The target was an antitermination protein.

Target sequence: MSNEKLEAYKKEFVEWGRWVRCDPDRLSYPSSWFEMIMRDNIPCSSVSPNITDDRAMAIDKAVSRLSRYSVLQYQIFVLYFAKNIPEYKIAKMADMRVFSNGRIKNARNIIKENLSGAMGYVIAFLENNA

Starting minibinder sequence: SMSEEDVDRAIEIFRTGGEDGAISLALFLMPKMDDDQRKEFLRLIRNARKSGSAADVAALRDFLVRVVEAQ

Predicted complex (target, then binder):
């Protein structure tokens, strides 16, 4: 997969994140994780999401499947694309013995690898169900 | 595996970190839980964040101790 294609997918996932922030009731599945992190509601941007409802729902279905495959990758995907938390801050939040052996570099690599895995899972689902 | 020292550390992160602390706890601990434990964990976090009460924080702590003992 080319870097241009990957960047196009990332832009779609950003738009999916904006789509769910504008109307969280659009989600086709209950998500206690999503409810916890979005409870104080990031205000919906005045700019409408640049994504169709059908495409956003397809991504949402893939994200639901990701949550059953890997809770960690699902959590990271939602934090990054829906709550707009950058990788370095997600790494700082995961300041646990497993993810941060006192070294920020290792935690950042763990988050980077799992975010990449999450995107790959969602992309593979979308391409296999297109 | 998670120890009782890990529970005390988790509660301190929760008490001092606000929303970021709650997210940090979930990122570390939820992968180590089954689905029923995850639902209860998130309910307890929500209750403790909403109320701020010592009783709700104690309920969260007692839950985490039980998770550790079940491992």
């Amino acid at each position: 997969m080319s870097n241009e294609k990957l960047e196009a997918y990332k832009k779609e996932f950003v738009e999916w994140g904006r789509w769910v922030r504008c109307d969280p009731d659009r989600l086709s599945y209950p998500s206690s994780w999503f409810e916890m992190i979005m409870r104080d509601n990031i205000p919906c941007s005045s700019v409408s999401p640049n994504i169709t409802d059908d495409r956003a729902m397809a991504i949402d279905k893939a994200v639901s499947r990701l949550s059953r495959y890997s809770v960690l990758q699902y959590q990271i995907f939602v934090l990054y694309f829906a709550k707009n938390i950058p990788e370095y801050k997600i790494a700082k939040m995961a300041d646990m013995r497993v993810f941060s052996n006192g070294r920020i570099k290792n935690a950042r690599n763990i988050i980077k690898e799992n975010l990449s895995g999450a995107m790959g899972y969602v992309i593979a689902f979308l391409e296999n169900n297109a | 595996s998670m120890s009782e020292e890990d529970v005390d550390r988790a509660i301190e992160i929760f008490r001092t970190g606000g929303e970021d602390g709650a997210i940090s706890l979930a990122l570390f601990l939820m992968p180590k839980m089954d689905d029923d434990q995850r639902k209860e964990f998130l309910r307890l976090i929500r209750n403790a964040r909403k109320s701020g009460s010592a009783a709700d924080v104690a309920a969260l702590r007692d839950f985490l101790v039980r998770v550790v003992e079940a491992q």

All structures and binding effects below were predicted from modelled interfaces, not measured.

Round 1 changed Phe28 to Val in the binder's second helix, and predicted binding came out far stronger than for the starting design. Phenylalanine had rested against the target's Val98 and Phe99; valine kept Phe99 and reached Ala94 and Met96, suggesting a better fit to this nonpolar patch. The variant became the running best.

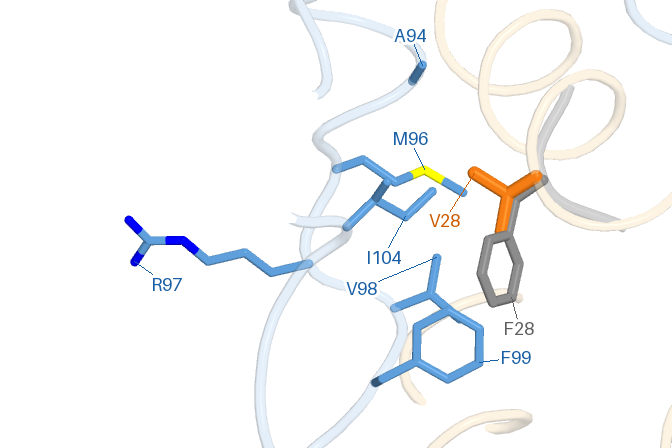
Phe28 to Val beside target Ala94, Met96, Val98 and Phe99, with the old side chain gray, the new one orange and target residues blue. In every panel, a dashed line is a polar contact in that particular model; the text goes by what most predictions agree on, which may be fewer bonds.

With Val28 to Trp in round 2, the binder was predicted to hold the target about as tightly. Tryptophan exchanged the target's Ala94, Met96 and Phe99 for Val98. Since so large a ring was tolerated, small size alone seemed not to explain valine's advantage over phenylalanine. Val28 stayed.

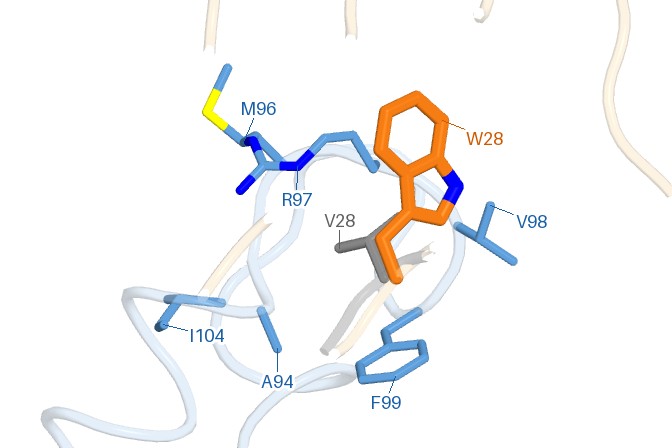
Val28 to Trp beside target Ala94, Met96, Val98 and Phe99.

Round 3 combined Glu5 to Leu, Asp35 to Val, Lys39 to Phe and Lys50 to Arg, and the predicted binding outlook was positive. In the binder's N-terminal loop, glutamate had lacked a steady partner, whereas leucine met the target's Val98 and Phe99. Its neighbors Glu4 and Asp6 gained backbone hydrogen bonds to target Ser100 and Val98. In the binder's third helix, positions 35 and 39 still made no lasting contact, and Arg50 approached the target's like-charged Arg39. Leucine plausibly anchored the loop, though this round did not isolate it. All four substitutions were carried forward.

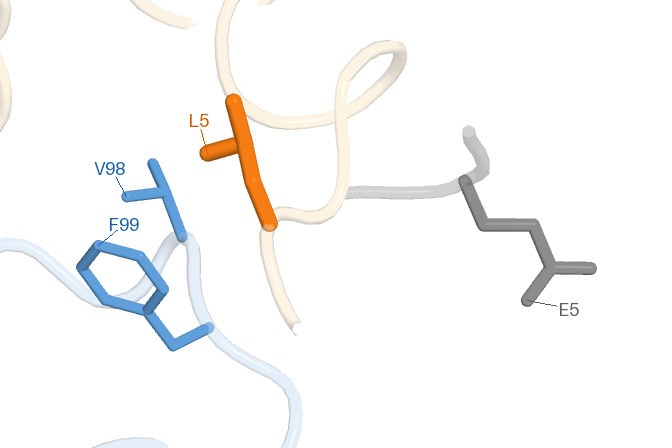
Glu5 to Leu near target Val98 and Phe99, with the old binder laid onto the new pose.

Once Met30 to Thr was made in round 4, the modelled interaction was strengthened. This second-helix position traded contact with the target's Trp33 for a hydrogen bond to its Gln75, which released the backbone of binder Ala26. A short hydroxyl-bearing side chain probably suited the glutamine's amide. Thr30 joined the running best.

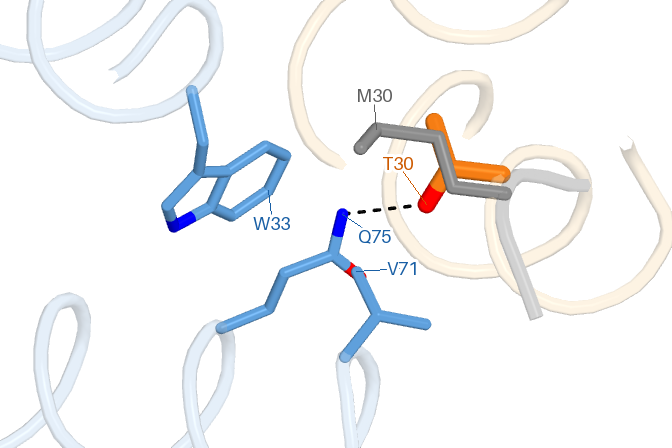
Met30 to Thr among target Trp33, Val71 and Gln75.

Round 5 brought Val28 to Glu, Pro31 to Asn, Leu42 to Ile and Arg50 to Lys, and predicted affinity fell sharply. No reliable bound arrangement emerged. Binder Val28 had occupied its nonpolar patch and Pro31 had lain against target Val71 and Leu72, so polar replacements may have been costly to bury.

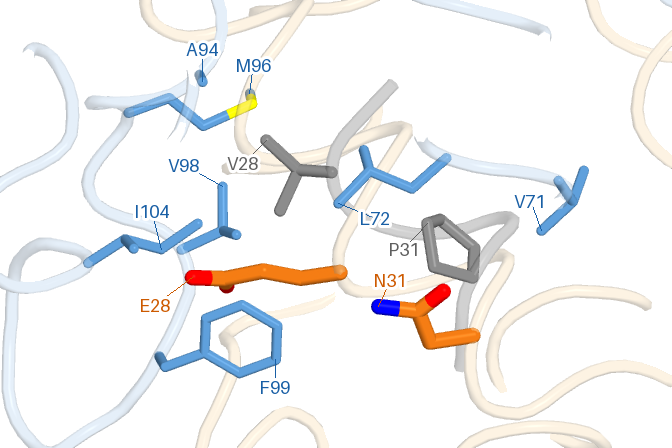
Val28 to Glu and Pro31 to Asn, laid onto the earlier pose near target Val71, Leu72, Met96 and Phe99.

With Leu5 to Ile in round 6, computed binding came out weaker than for the running best. Isoleucine retained the target's Phe99 but lost Val98, against which binder Arg9 also stopped packing. Both isomers are hydrophobic, so the position of the branch probably mattered.

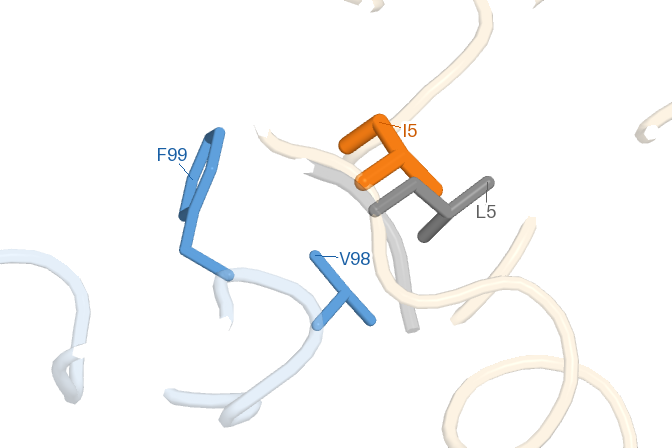
Leu5 to Ile beside target Val98 and Phe99.

With Glu19 to Leu in round 7, the binder was predicted to hold the target far less tightly. Early in the second helix, glutamate had formed a salt bridge with target Lys83 and a hydrogen bond with target Asn41. Leucine could form neither and only grazed the target's Ile37 and Lys83, which likely explained the loss.

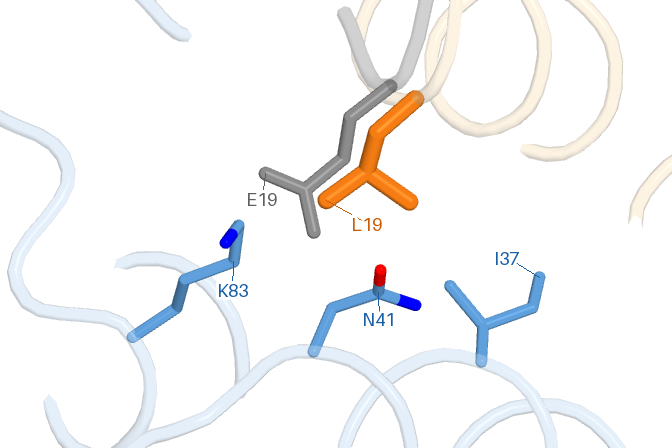
Glu19 to Leu near target Ile37, Asn41 and Lys83.

For round 8, with Thr16 to Arg, Glu19 to Asp, Ala26 to Leu and Pro31 to Ile, the predicted binding outlook was strongly negative. Aspartate kept the charge but lost glutamate's partners, perhaps for lack of reach. Position 26 left target Trp33, position 31 moved from target Val71 and Leu72 to Ser67 and Tyr74, and position 16 remained unengaged. The binder seemed to have shifted, though no single substitution could be blamed.

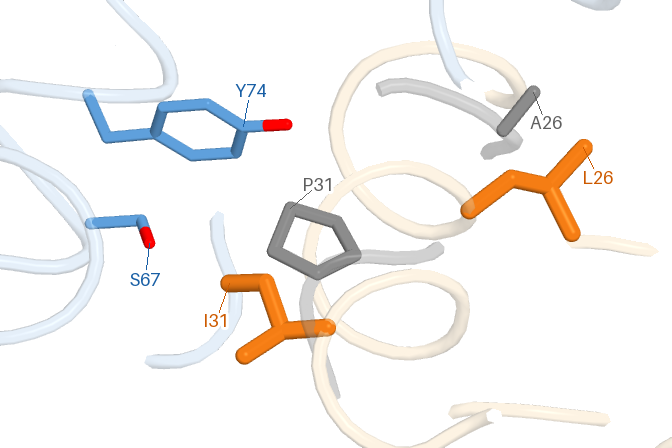
Pro31 to Ile and Ala26 to Leu, with target Ser67 and Tyr74 and the old binder laid onto the new pose.

Once Ser24 to Met was made in round 9, the modelled interaction was severely undermined. Serine, in the second helix, had touched target Met93; methionine kept that contact and added target Met96. The contacts did not explain the decline, although crowding was a possibility.

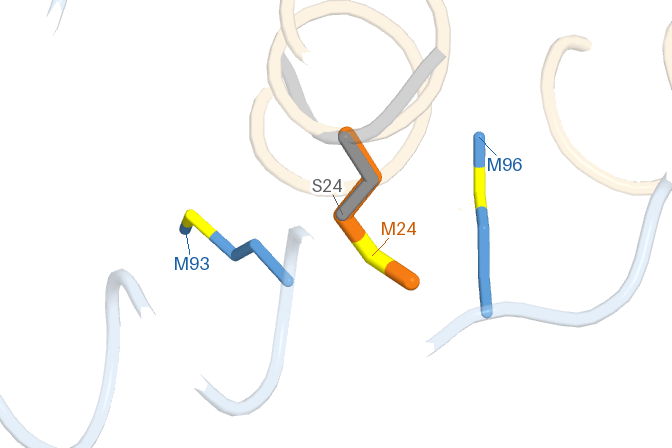
Ser24 to Met against target Met93 and Met96.

After Ala26 to Arg in round 10, affinity was expected to decrease. Both side chains met target Trp33, but binder Ile23 lost target Ile37 and binder Arg46 stopped packing against target Glu35. Despite contacts gained by binder Ser24 and Leu27, the long, charged side chain may have disturbed the seating of the second helix.

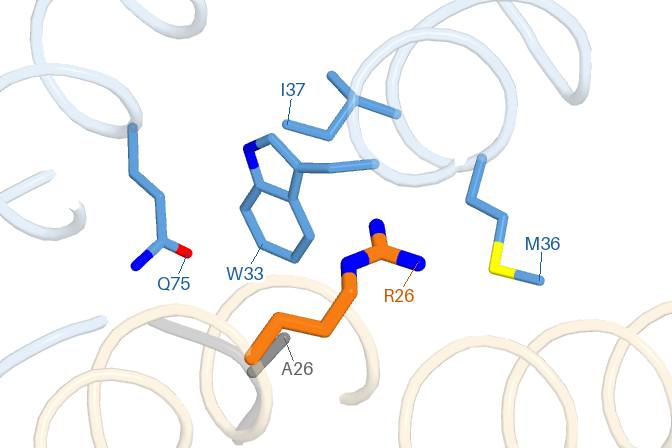
Ala26 to Arg among target Trp33, Met36, Ile37 and Gln75.

With Leu27 to Arg in round 11, predicted binding came out far weaker than for the running best. Leucine had nestled against the target's Leu79 and Ala94 from the middle of the second helix, and the variant could not be placed with confidence. Burying a charge among those nonpolar residues was the likely problem.

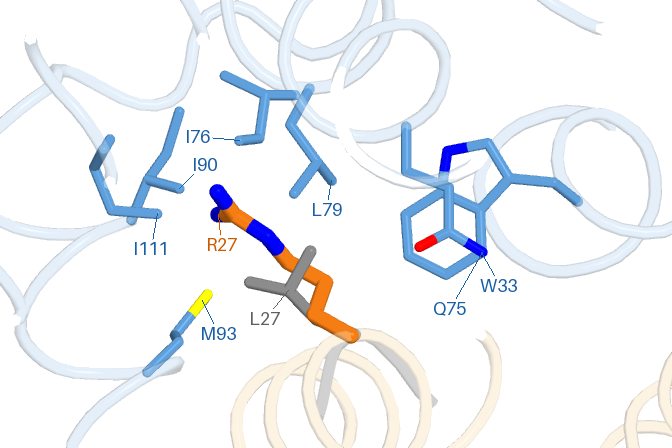
Leu27 to Arg, laid onto the earlier pose near target Gln75, Ile76, Leu79 and Met93.

With Ser1 to Met, Glu4 to Ser, Val28 to Leu and Arg38 to Val in round 12, the binder was predicted to hold much less tightly. Previously, binder Glu4 and Val28 had both met target Phe99, Ser1 had brushed it, and binder Arg38 had leaned on target Val71. With no dependable pose for the variant, the cause remained unresolved.

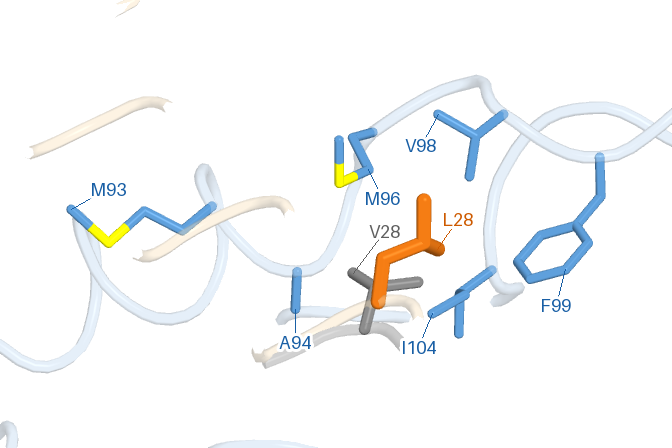
Val28 to Leu, laid onto the earlier pose near target Ala94, Met96 and Phe99.

For Thr30 to Arg in round 13, the computed binding outlook was strongly negative. Threonine had hydrogen-bonded to target Gln75, whereas arginine yielded no convincing complex. Arginine can donate hydrogen bonds too, and the fairly long methionine had been accommodated here, so its charge or extra bulk was probably responsible.

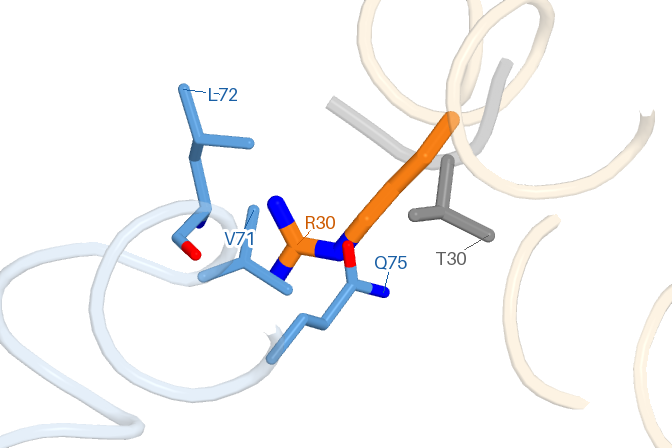
Thr30 to Arg, laid onto the earlier pose near target Val71, Leu72 and Gln75.

Once Ile13 to Val, Glu19 to Ser, Ser24 to Ala and Pro31 to Ile were made in round 14, the predicted interaction was greatly undermined, and the binder's placement became uncertain. Its first-helix Ile13 had covered target Met96, and Glu19 had paired with target Lys83. Shortening both may have removed support, but the four effects could not be separated.

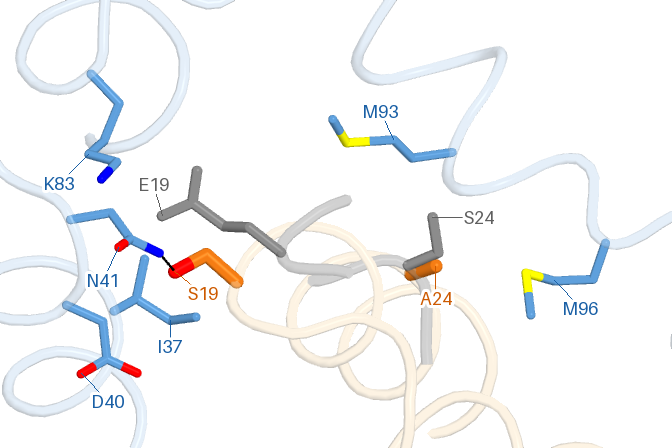
Glu19 to Ser and Ser24 to Ala, with target Asn41, Lys83, Met93 and Met96.

After Leu5 to Gln in round 15, affinity was expected to decrease. Glutamine gave up the target's Val98 and Phe99 and only skimmed its Ser100, while the backbone hydrogen bonds from binder Glu4 and Asp6 disappeared. This supported the idea that leucine's nonpolar packing held the loop in place.

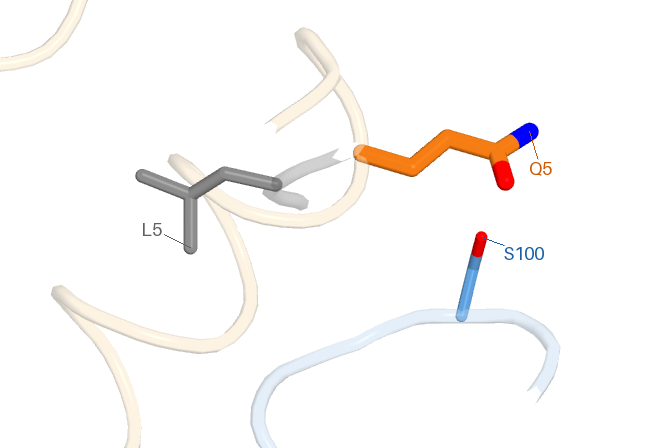
Leu5 to Gln near target Ser100, with the old binder laid onto the new pose.

With Glu19 to Lys, Asp20 to Arg, Asp36 to Asn and Leu42 to Ser in round 16, modelled binding came out far weaker than for the running best. Binder Lys19 faced the target's like-charged Lys83, and position 20 lost its salt bridge to target Lys89. Position 42 lost target Trp33, while position 36 still had no steady partner. The charge reversals were plausible, though unisolated, causes.

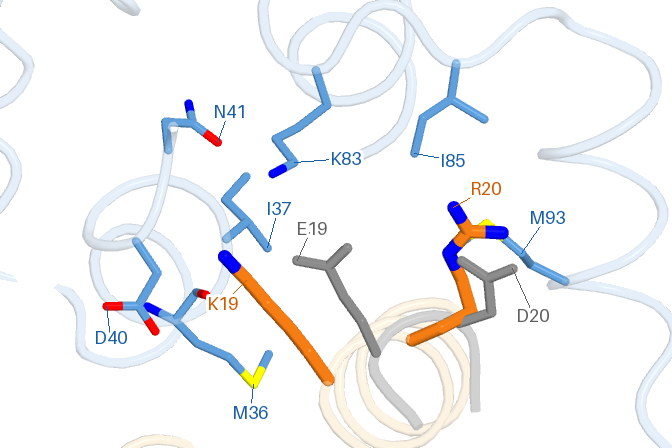
Glu19 to Lys and Asp20 to Arg near target Ile37, Asn41, Lys83 and Met93.

With Ala10 to Leu in round 17, the binder was predicted to grip far less tightly. This first-helix position still touched target Val98, but binder Leu5 lost both that residue and target Phe99, and binder Glu4 lost its backbone bond to target Ser100. The larger side chain seemed to displace the loop.

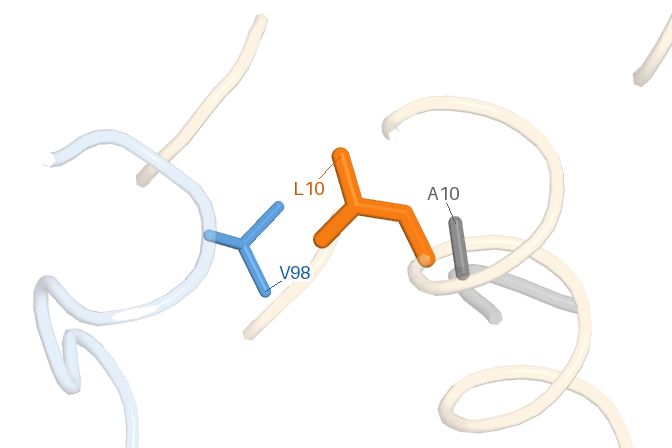
Ala10 to Leu beside target Val98.

Round 18 combined Glu19 to Ser, Leu25 to Ile, Thr30 to His and Arg50 to Lys, and the predicted binding outlook was strongly negative. The original residues had engaged the target's Lys83, Met96, Gln75 and Asp40, respectively. Lost polar pairings may have contributed, but there was no trustworthy pose in which to check.

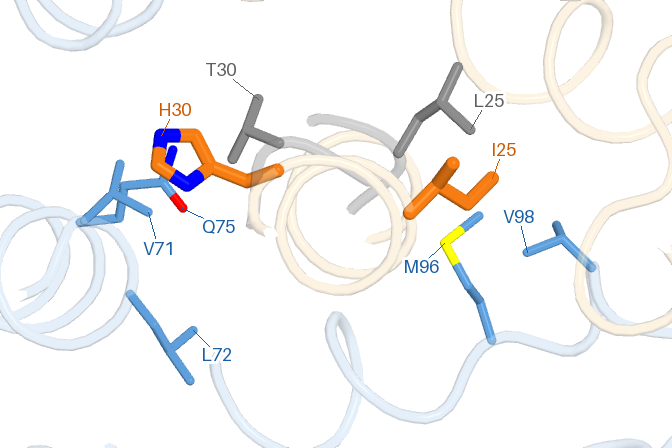
Thr30 to His and Leu25 to Ile, laid onto the earlier pose near target Val71, Gln75 and Met96.

The best design overall came from round 4. It carried Glu5 to Leu, Phe28 to Val, Met30 to Thr, Asp35 to Val, Lys39 to Phe and Lys50 to Arg, and was predicted to bind far better than the start, with a confidently modelled interface.

Final sequence: SMSELDVDRAIEIFRTGGEDGAISLALVLTPKMDVDQRFEFLRLIRNARRSGSAADVAALRDFLVRVVEAQ

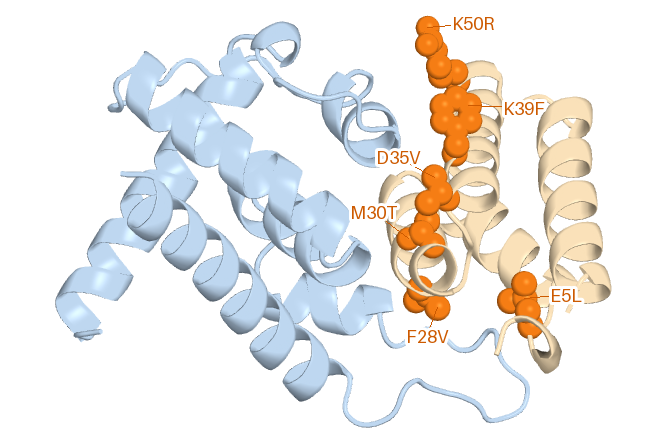
The final complex, with the target pale blue, the binder pale orange and side chains that differ from the start as orange spheres.

The predictions favored a binder whose second helix laid nonpolar side chains across the target's hydrophobic surface: Ile23 and Leu27 around target Leu79, Pro31 on target Val71 and Leu72, and Val28 among target Ala94, Met96 and Phe99, although tryptophan served about as well at 28. They also favored matched polar partners, with binder Glu19 reaching target Asn41 and Lys83, and binder Thr30 meeting target Gln75. In the binder's loop, Leu5 was preferred to isoleucine or glutamine against target Val98 and Phe99.

The models disfavored replacing the binder's small Ala10, Ser24 and Ala26 with the bulkier residues tried, placing arginine at 27 or 30, and giving up glutamate at 19.